Side-chain changes in a minibinder against a site-specific integrase

The target is a site-specific integrase from Burkholderiaceae, possibly a single domain of it.

Target sequence: MPKPSVIEEHQIRHALKVAAVTGQNNKRDVALLLVAYGTGLTPNEIAKLLVSDYLQANGQIRIESHVRAEIAFNRKVRPLLWASAKVRGAIDVYLEHRLAFRHGIATSPAAYRRLDHQGPVFLTGEGERFAFTRRVTAAGAISYSCESLTEIFRRLHQQAGIINGNASSARRTFAVLLHRQGRSSKLIQELIGVSSLSAVKRLVESDPVRLASIVSWVI

Starting binder sequence: SDAAVAAARRRLRRLYERIRRRLRARGGRNLDDATFLFKILWRSANTPGAAERAMRFMERIFLGED

Folding the sequences together gives this model.
């Protein structure tokens, strides 16, 4: 399988502008893109992320949080940093929308901004949890996948003309952007949860197929 | 309480200073990462629990075994 594409910052900005004005779930979809590109979470992890993973009981944001072992793609806890003001702003706008439409409301309105803290951050347009589908891999193993959220990410990229973009592209791009900022491979490893520094280095290296395409176009 | 938060934040800052000294003693590699993370975590350390979690994260990144 070829590596996921690296999506450039101007393309990400364009995808955000298009998502803000397209479809029936604009606020959620802007937040989904920003979470994917700002944290590197997988679609399954995003679907399982709980309100209590983002908010404290008093309604303040957990700037330092974690991907709980039970939701992590590799079953290992890792840090989750809500460090970007744009990401936090978009989630907060979406959570206000949920309150306005009474999606996932708690019986105790004094905590977690009146949201069910054991419910997901991200919901379907109907205000329900995303469903998971049982899959059998090529090797015969059984796994569960949030197909609808994976498809949402594909659509959000496609509608912005980013044909090669998906949630895996967002995760790789998150690692690449940290690398370009001068962050160490060790820090990137901890944030994306990969098992070795070699895996980080492969993820942030230039894509040989993309480089060949660029050279061919110029020539 | 405010006093408990302040005490926990002081412990986090002392840990950060210790990490910086160790990184300098070992050639200065990753000093920028320590500063980057501390600035983020310092902003979030508004309860004793948050400060403790921040300290554990800093320890794992910079003081843990490979």
């Amino acid at each position: 399988m070829p590596k996921p594409s690296v999506i450039e910052e101007h393309q990400i900005r364009h995808a955000l502008k298009v998502a803000a004005v397209t479809g029936q779930n604009n606020k959620r979809d802007v937040a989904l893109l920003l979470v994917a590109y700002g944290t590197g979470l997988t679609p399954n992890e995003i679907a399982k992320l709980l309100v209590s993973d983002y908010l404290q009981a008093n309604g303040q944001i957990r700037i330092e949080s974690h991907v709980r072992a039970e939701i992590a793609f590799n079953r290992k806890v890792r840090p989750l940093l809500w460090a970007s003001a744009k990401v936090r702003g978009a989630i907060d706008v979406y959570l206000e929308h949920r309150l306005a439409f009474r999606h996932g409301i708690a019986t105790s309105p004094a905590a977690y901004r009146r949201l069910d803290h054991q419910g997901p951050v991200f919901l379907t347009g109907e205000g329900e949890r995303f469903a998971f589908t049982r899959r059998v891999t090529a090797a015969g193993a059984i796994s569960y996948s949030c197909e609808s959220l994976t498809e949402i990410f594909r659509r959000l990229h496609q509608q912005a003309g980013i044909i090669n973009g998906n949630a895996s592209s967002a995760r790789r791009t998150f690692a690449v952007l940290l690398h370009r900022q001068g962050r160490s491979s060790k820090l990137i490893q901890e944030l994306i949860g990969v098992s070795s520094l070699s895996a980080v280095k492969r993820l942030v290296e230039s894509d040989p197929v993309r480089l060949a395409s660029i050279v061919s176009w110029v020539i | 309480s405010d006093a408990a938060v302040a005490a926990a934040r002081r412990r986090l800052r002392r840990l950060y200073e210790r990490i910086r000294r160790r990184l300098r003693a070992r050639g200065g590699r990753n000093l920028d990462d320590a500063t980057f993370l501390f600035k983020i975590l310092w902003r979030s350390a508004n309860t004793p629990g948050a400060a403790e979690r921040a300290m554990r994260f800093m320890e794992r990144i910079f003081l843990g075994e490979d």

All structures and effects described here come from comparing computed models of the complex, and none is measured.

Step 1 makes the change F57R in helix 3 of the binder, where the phenylalanine rests against target P79. Predicted affinity decreases sharply relative to the starting design, which serves as the parent until a variant betters it. The variant cannot be placed on the target with confidence, probably because a charged side chain is a poor substitute for a nonpolar ring against proline.

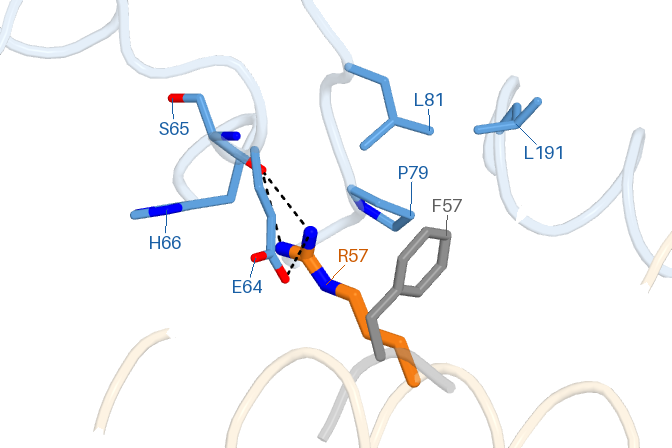
Binder change F57R, with the old side chain in gray, the new one in orange, and target residues including H66, P79 and L81 in blue. The close-ups each come from a single predicted structure, whose polar contacts are dashed; the text goes by what most predictions agree on, which may be fewer bonds.

Step 2 is S44T in helix 2, at a serine that contacts target I63. When introduced into the parent, it impairs predicted binding. The threonine lies against target E64 instead, and the salt bridge between binder R53 and target E64 disappears. The added methyl group may fit poorly where serine sits close to the target.

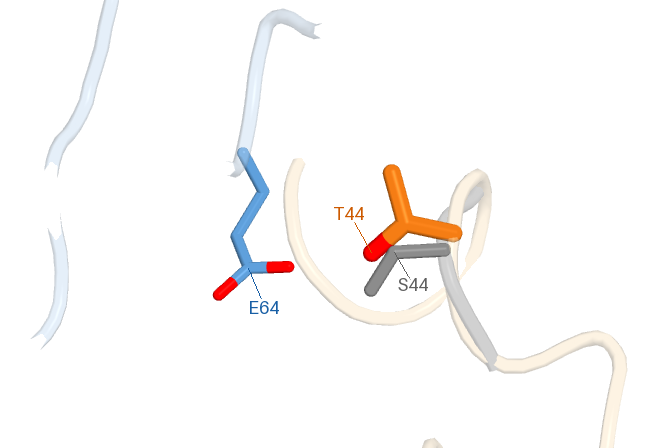
S44T beside target E64, with the parent superposed on the new pose.

Step 3 combines D33Y+F57W. In the parent, D33 of helix 2 forms a salt bridge with target R183 and hydrogen bonds to the backbone and side chain of target S184, while F57 meets target P79. The modelled interface is plausibly much less stable, and no reliable pose emerges. Loss of the aspartate's polar bonds or crowding by either larger ring could be responsible.

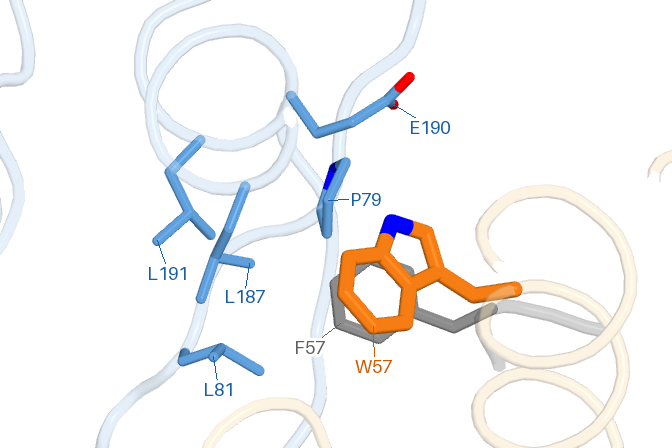
F57W near target P79, L81 and E190, with the variant superposed on the parent's pose.

Step 4 introduces I61S in helix 3, where the isoleucine leans on target E190. The predicted verdict on binding is that it is greatly worsened. The binder's position becomes uncertain, suggesting that a small polar serine cannot replace the nonpolar bulk of isoleucine here.

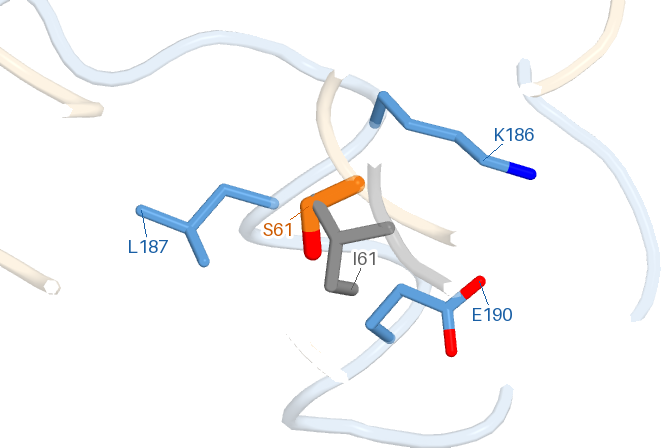
I61S with target K186, L187 and E190.

Step 5 is R43I+F57Q, replacing a helix 2 arginine that lies near the like charge of target R88 and the ring that lies on target P79. The pair seems to hurt predicted binding, and the model settles on no dependable arrangement. Any relief of repulsion may be outweighed by a polar residue at position 57, although the two effects are not separated.

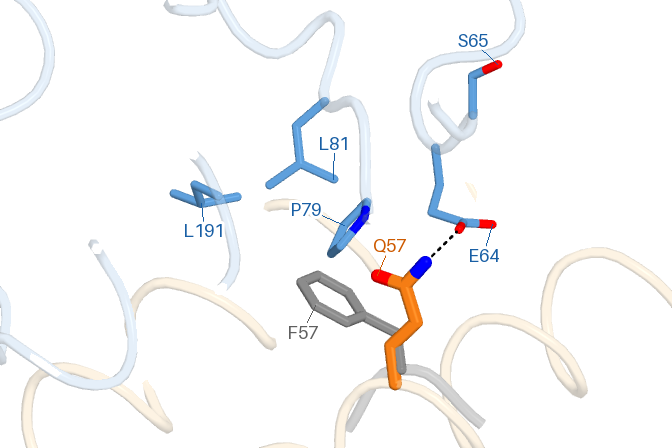
F57Q among target residues including E64, P79 and L81.

Step 6, R53D, reverses the charge of a helix 3 residue that pairs with target E64. Computed affinity stays about level with that of the parent, which is retained. The aspartate only grazes target E64 and H66, so the original salt bridge appears to contribute little.

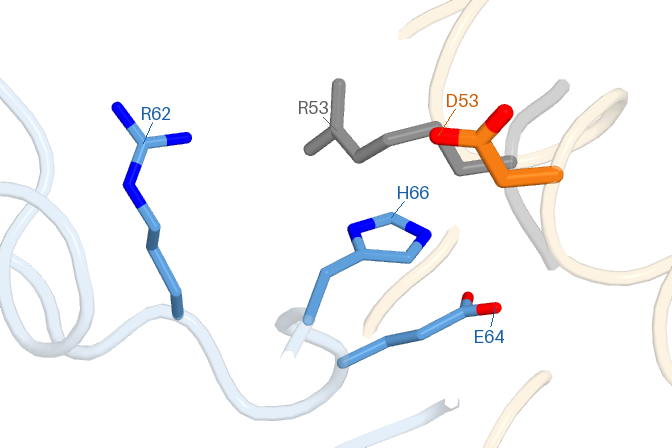
R53D with target R62, E64 and H66.

Step 7 applies R60Y to another helix 3 arginine, this one salt-bridged to target E190. The change impairs modelled binding. Tyrosine lies against the same glutamate and hydrogen bonds to it, but a neutral ring apparently does not make up for the lost charge pair.

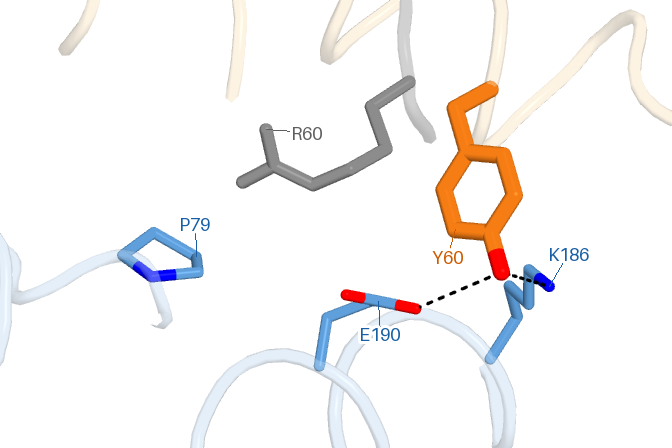
R60Y with target P79, K186 and E190.

Step 8 is I40W+R53G. Binder I40, in helix 2, sits against target L81 and A83, and binder R53 pairs with target E64. The predicted interface is plausibly far less stable, with no trustworthy placement of the binder. Since position 53 tolerates aspartate, an oversized tryptophan is a reasonable suspect, but glycine could also weaken helix 3.

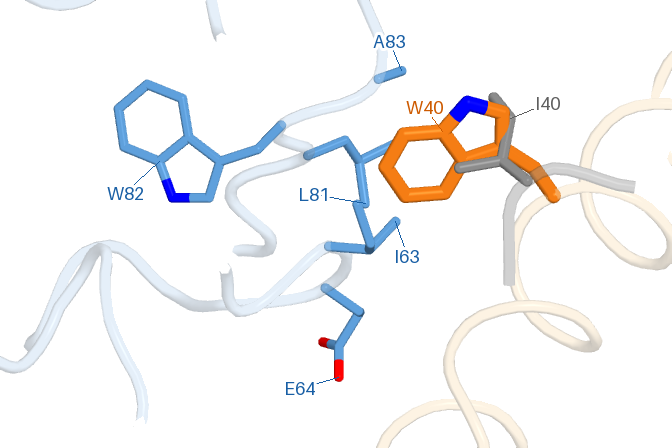
I40W among target residues including I63, L81 and A83.

Step 9 makes L41K in helix 2, where the leucine touches target E64. Predicted binding is judged much worse, and the model gives no confident binding mode. Although lysine could in principle pair with the glutamate, the position seems to need a broad packing surface more than an opposite charge.

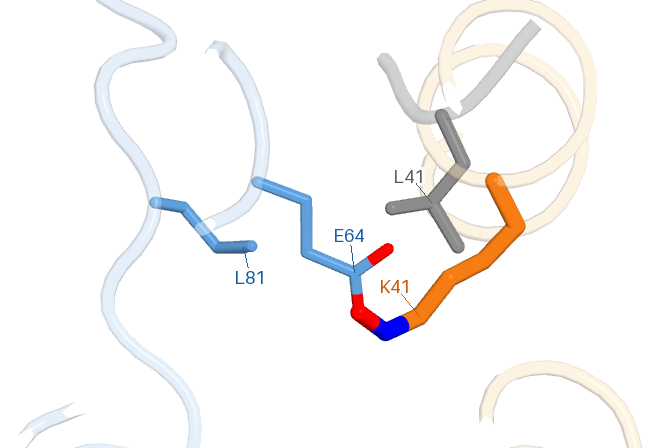
L41K with target E64 and L81.

Step 10 is F36L, at a helix 2 phenylalanine that lies against target R183 and L187. The change seems to help predicted binding, and this variant becomes the parent. Leucine keeps the contact with target R183, while neither it nor binder L37 now rests on target L187. A smaller side chain may let the helix seat more comfortably, but the contacts alone do not explain the gain.

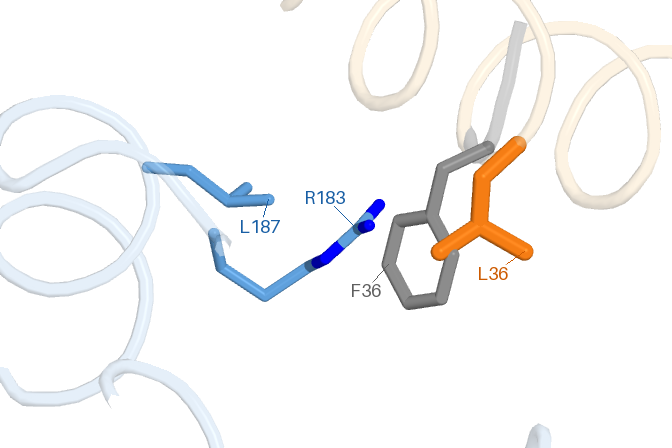
F36L with target R183 and L187.

Step 11 introduces F57M into the new parent, in which the ring touches target P79, L81 and E190. Predicted affinity is roughly maintained, and the change is not carried forward. Methionine still reaches target P79 and L81, which suggests that nonpolar character and suitable size matter more here than aromaticity.

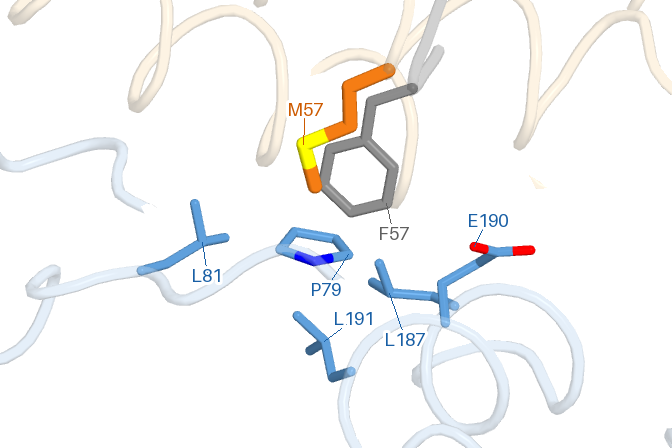
F57M among target residues including P79, L81 and E190.

Step 12 combines N30V+F57P. Binder N30, in helix 2, only brushes target S184, and F57 again contacts target P79, L81 and E190. Together the changes severely impair predicted binding and leave the pose unresolved. Proline lacks the amide hydrogen that a helix uses and could distort helix 3, though a contribution from valine cannot be excluded.

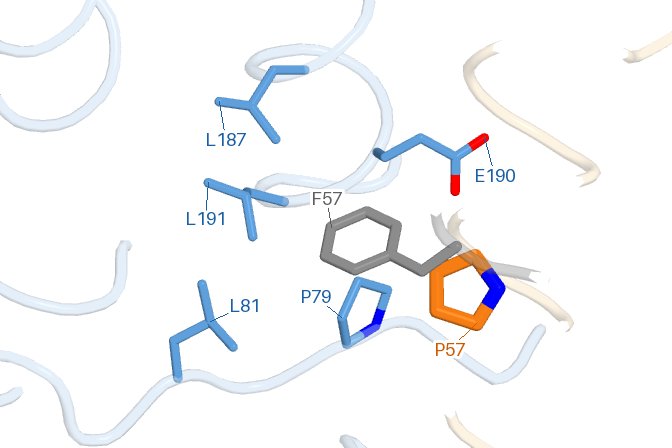
F57P among target residues including P79, L81 and E190.

Step 13 is L41Y+E59R. Binder L41 contacts target E64, whereas E59, in helix 3, has no consistent partner on the target. The modelled interface is plausibly much more stable, and both changes pass into the parent. Y41 spans target E64 and L81, while R59 makes no lasting contact. Elsewhere, binder L37 regains target L187, binder I40 shifts from target A83 to L81, and binder R53 approaches the like charge of target R62. The tyrosine ring may supply the broad surface that lysine lacks, but it is not tested alone, and R59 could act through overall charge or helix stability.

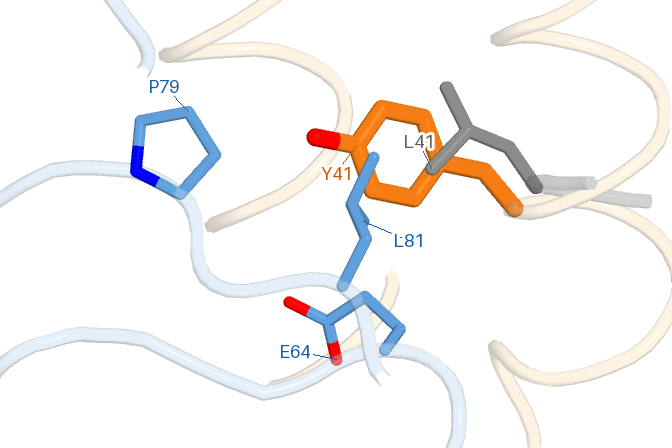
L41Y with target E64, P79 and L81.

Step 14 makes F57D, at a ring now nestled against target H66, V77, R78 and P79. The computed verdict is greatly worsened binding, and no well-defined complex is obtained. With arginine and aspartate both faring badly, this partly nonpolar site appears to reject charge of either sign.

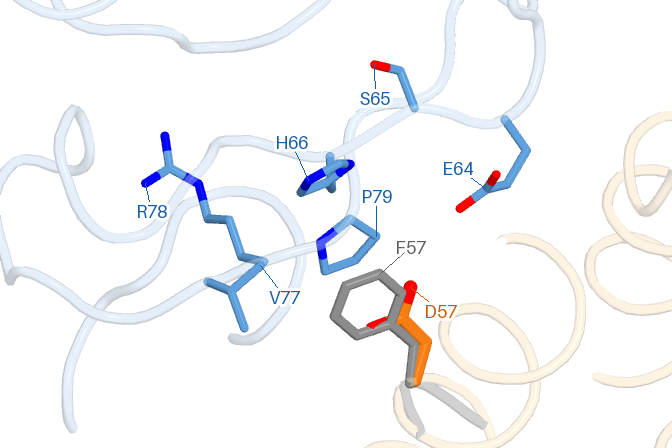
F57D near target H66, V77, R78 and P79, with the variant superposed on the parent's pose.

Step 15 is N30E, at the asparagine that lightly touches target S184. Predicted affinity increases over the parent, and the change is kept. The glutamate's own contact is just as marginal, but neighbouring binder R29 now settles on target G182 and S184. Binder R53 loses its salt bridge to target E64, and binder I61 loses a contact with target L187. The benefit may be indirect, perhaps arising from a repositioning of this end of helix 2.

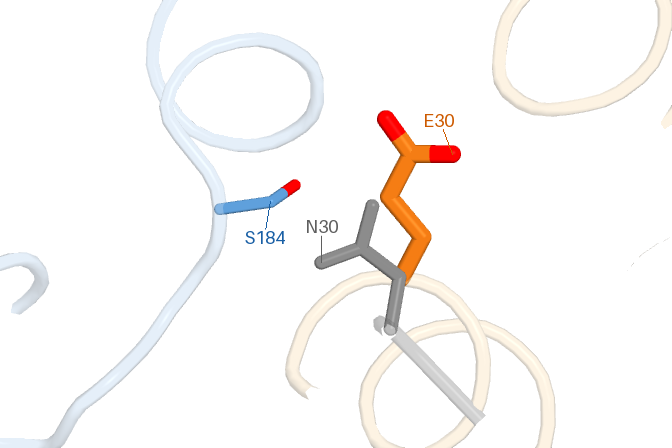
N30E beside target S184.

Step 16 combines A51L+R60W in helix 3. Binder A51 has no persistent contact with the target. Binder R60 forms a salt bridge with target E190, hydrogen bonds to the backbone of target V77, and lies against target K76 despite their like charges. When introduced into the parent, the pair strongly impairs predicted binding. L51 remains without a steady partner, while W60 rests on and hydrogen bonds to target E190 and makes a backbone hydrogen bond to target K186. Binder Y41 also loses its contact with target L81. Removal of the arginine's interactions is a likely cause, in keeping with step 7, although A51L may add to the loss.

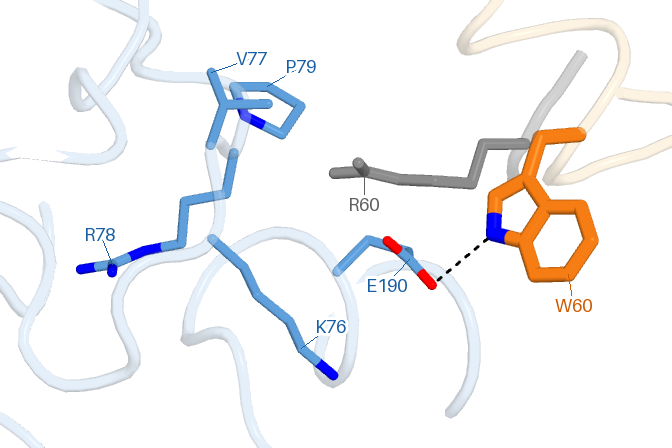
R60W among target residues including K76, V77 and E190.

Step 17 applies R60Y to the current parent, where the arginine links target E190 with K76 and V77. The modelled interface is plausibly less stable, and the parent stands. As before, tyrosine packs and hydrogen bonds at target E190. Binder L36 gains target I219, binder I40 moves from target L81 to A83, and binder R53 trades its hydrogen bond with target H66 for a salt bridge with target E64. The same outcome in two backgrounds suggests that position 60 benefits from the charge and reach of arginine.

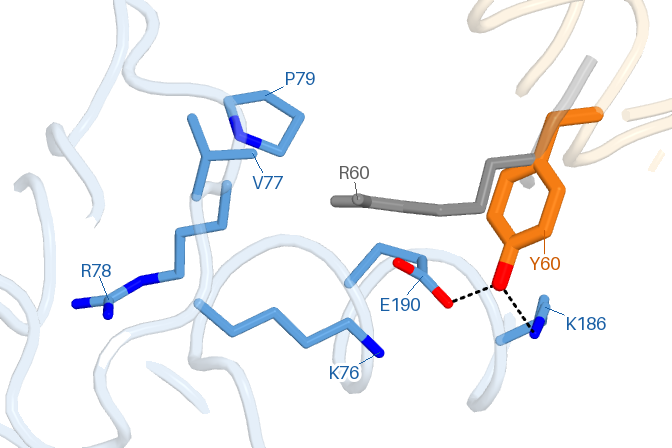
R60Y among target residues including K76, V77 and E190.

The best design of the series carries N30E+F36L+L41Y+E59R. Its interface is modelled with confidence, and it is predicted to bind far better than the starting design.

Final binder sequence: SDAAVAAARRRLRRLYERIRRRLRARGGRELDDATLLFKIYWRSANTPGAAERAMRFMRRIFLGED

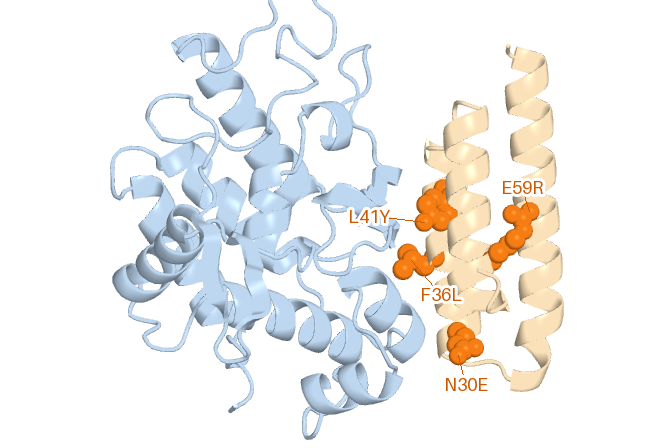
The whole final complex, with the target in pale blue, the binder in pale orange, and side chains that differ from the start as orange spheres.

Taken together, the predictions favor a binder that uses helices 2 and 3 to present nonpolar and aromatic side chains flanked by charge pairs. Binder position 57 suits phenylalanine or methionine against target P79 and its neighbours, and isoleucine is preferred to serine at position 61, against target E190. Binder I40 and Y41 cover target L81, with the tyrosine, favored in combination with R59, extending to target E64. More bulk is not always preferred: leucine outranks phenylalanine at position 36, beside target R183, and serine outranks threonine at position 44, beside target I63.

Among the binder's polar residues, the models favor arginine at position 60, paired with target E190, and glutamate at position 30. They also support keeping D33 against target R183 and S184, although it, like I40, is varied only alongside another change. The salt bridge from binder position 53 appears dispensable. The predictions argue against charge at position 57, lysine at 41 and aromatic replacements at 60. On the weaker evidence of paired changes, they also disfavor glutamine, proline or tryptophan at 57 and tryptophan at 40.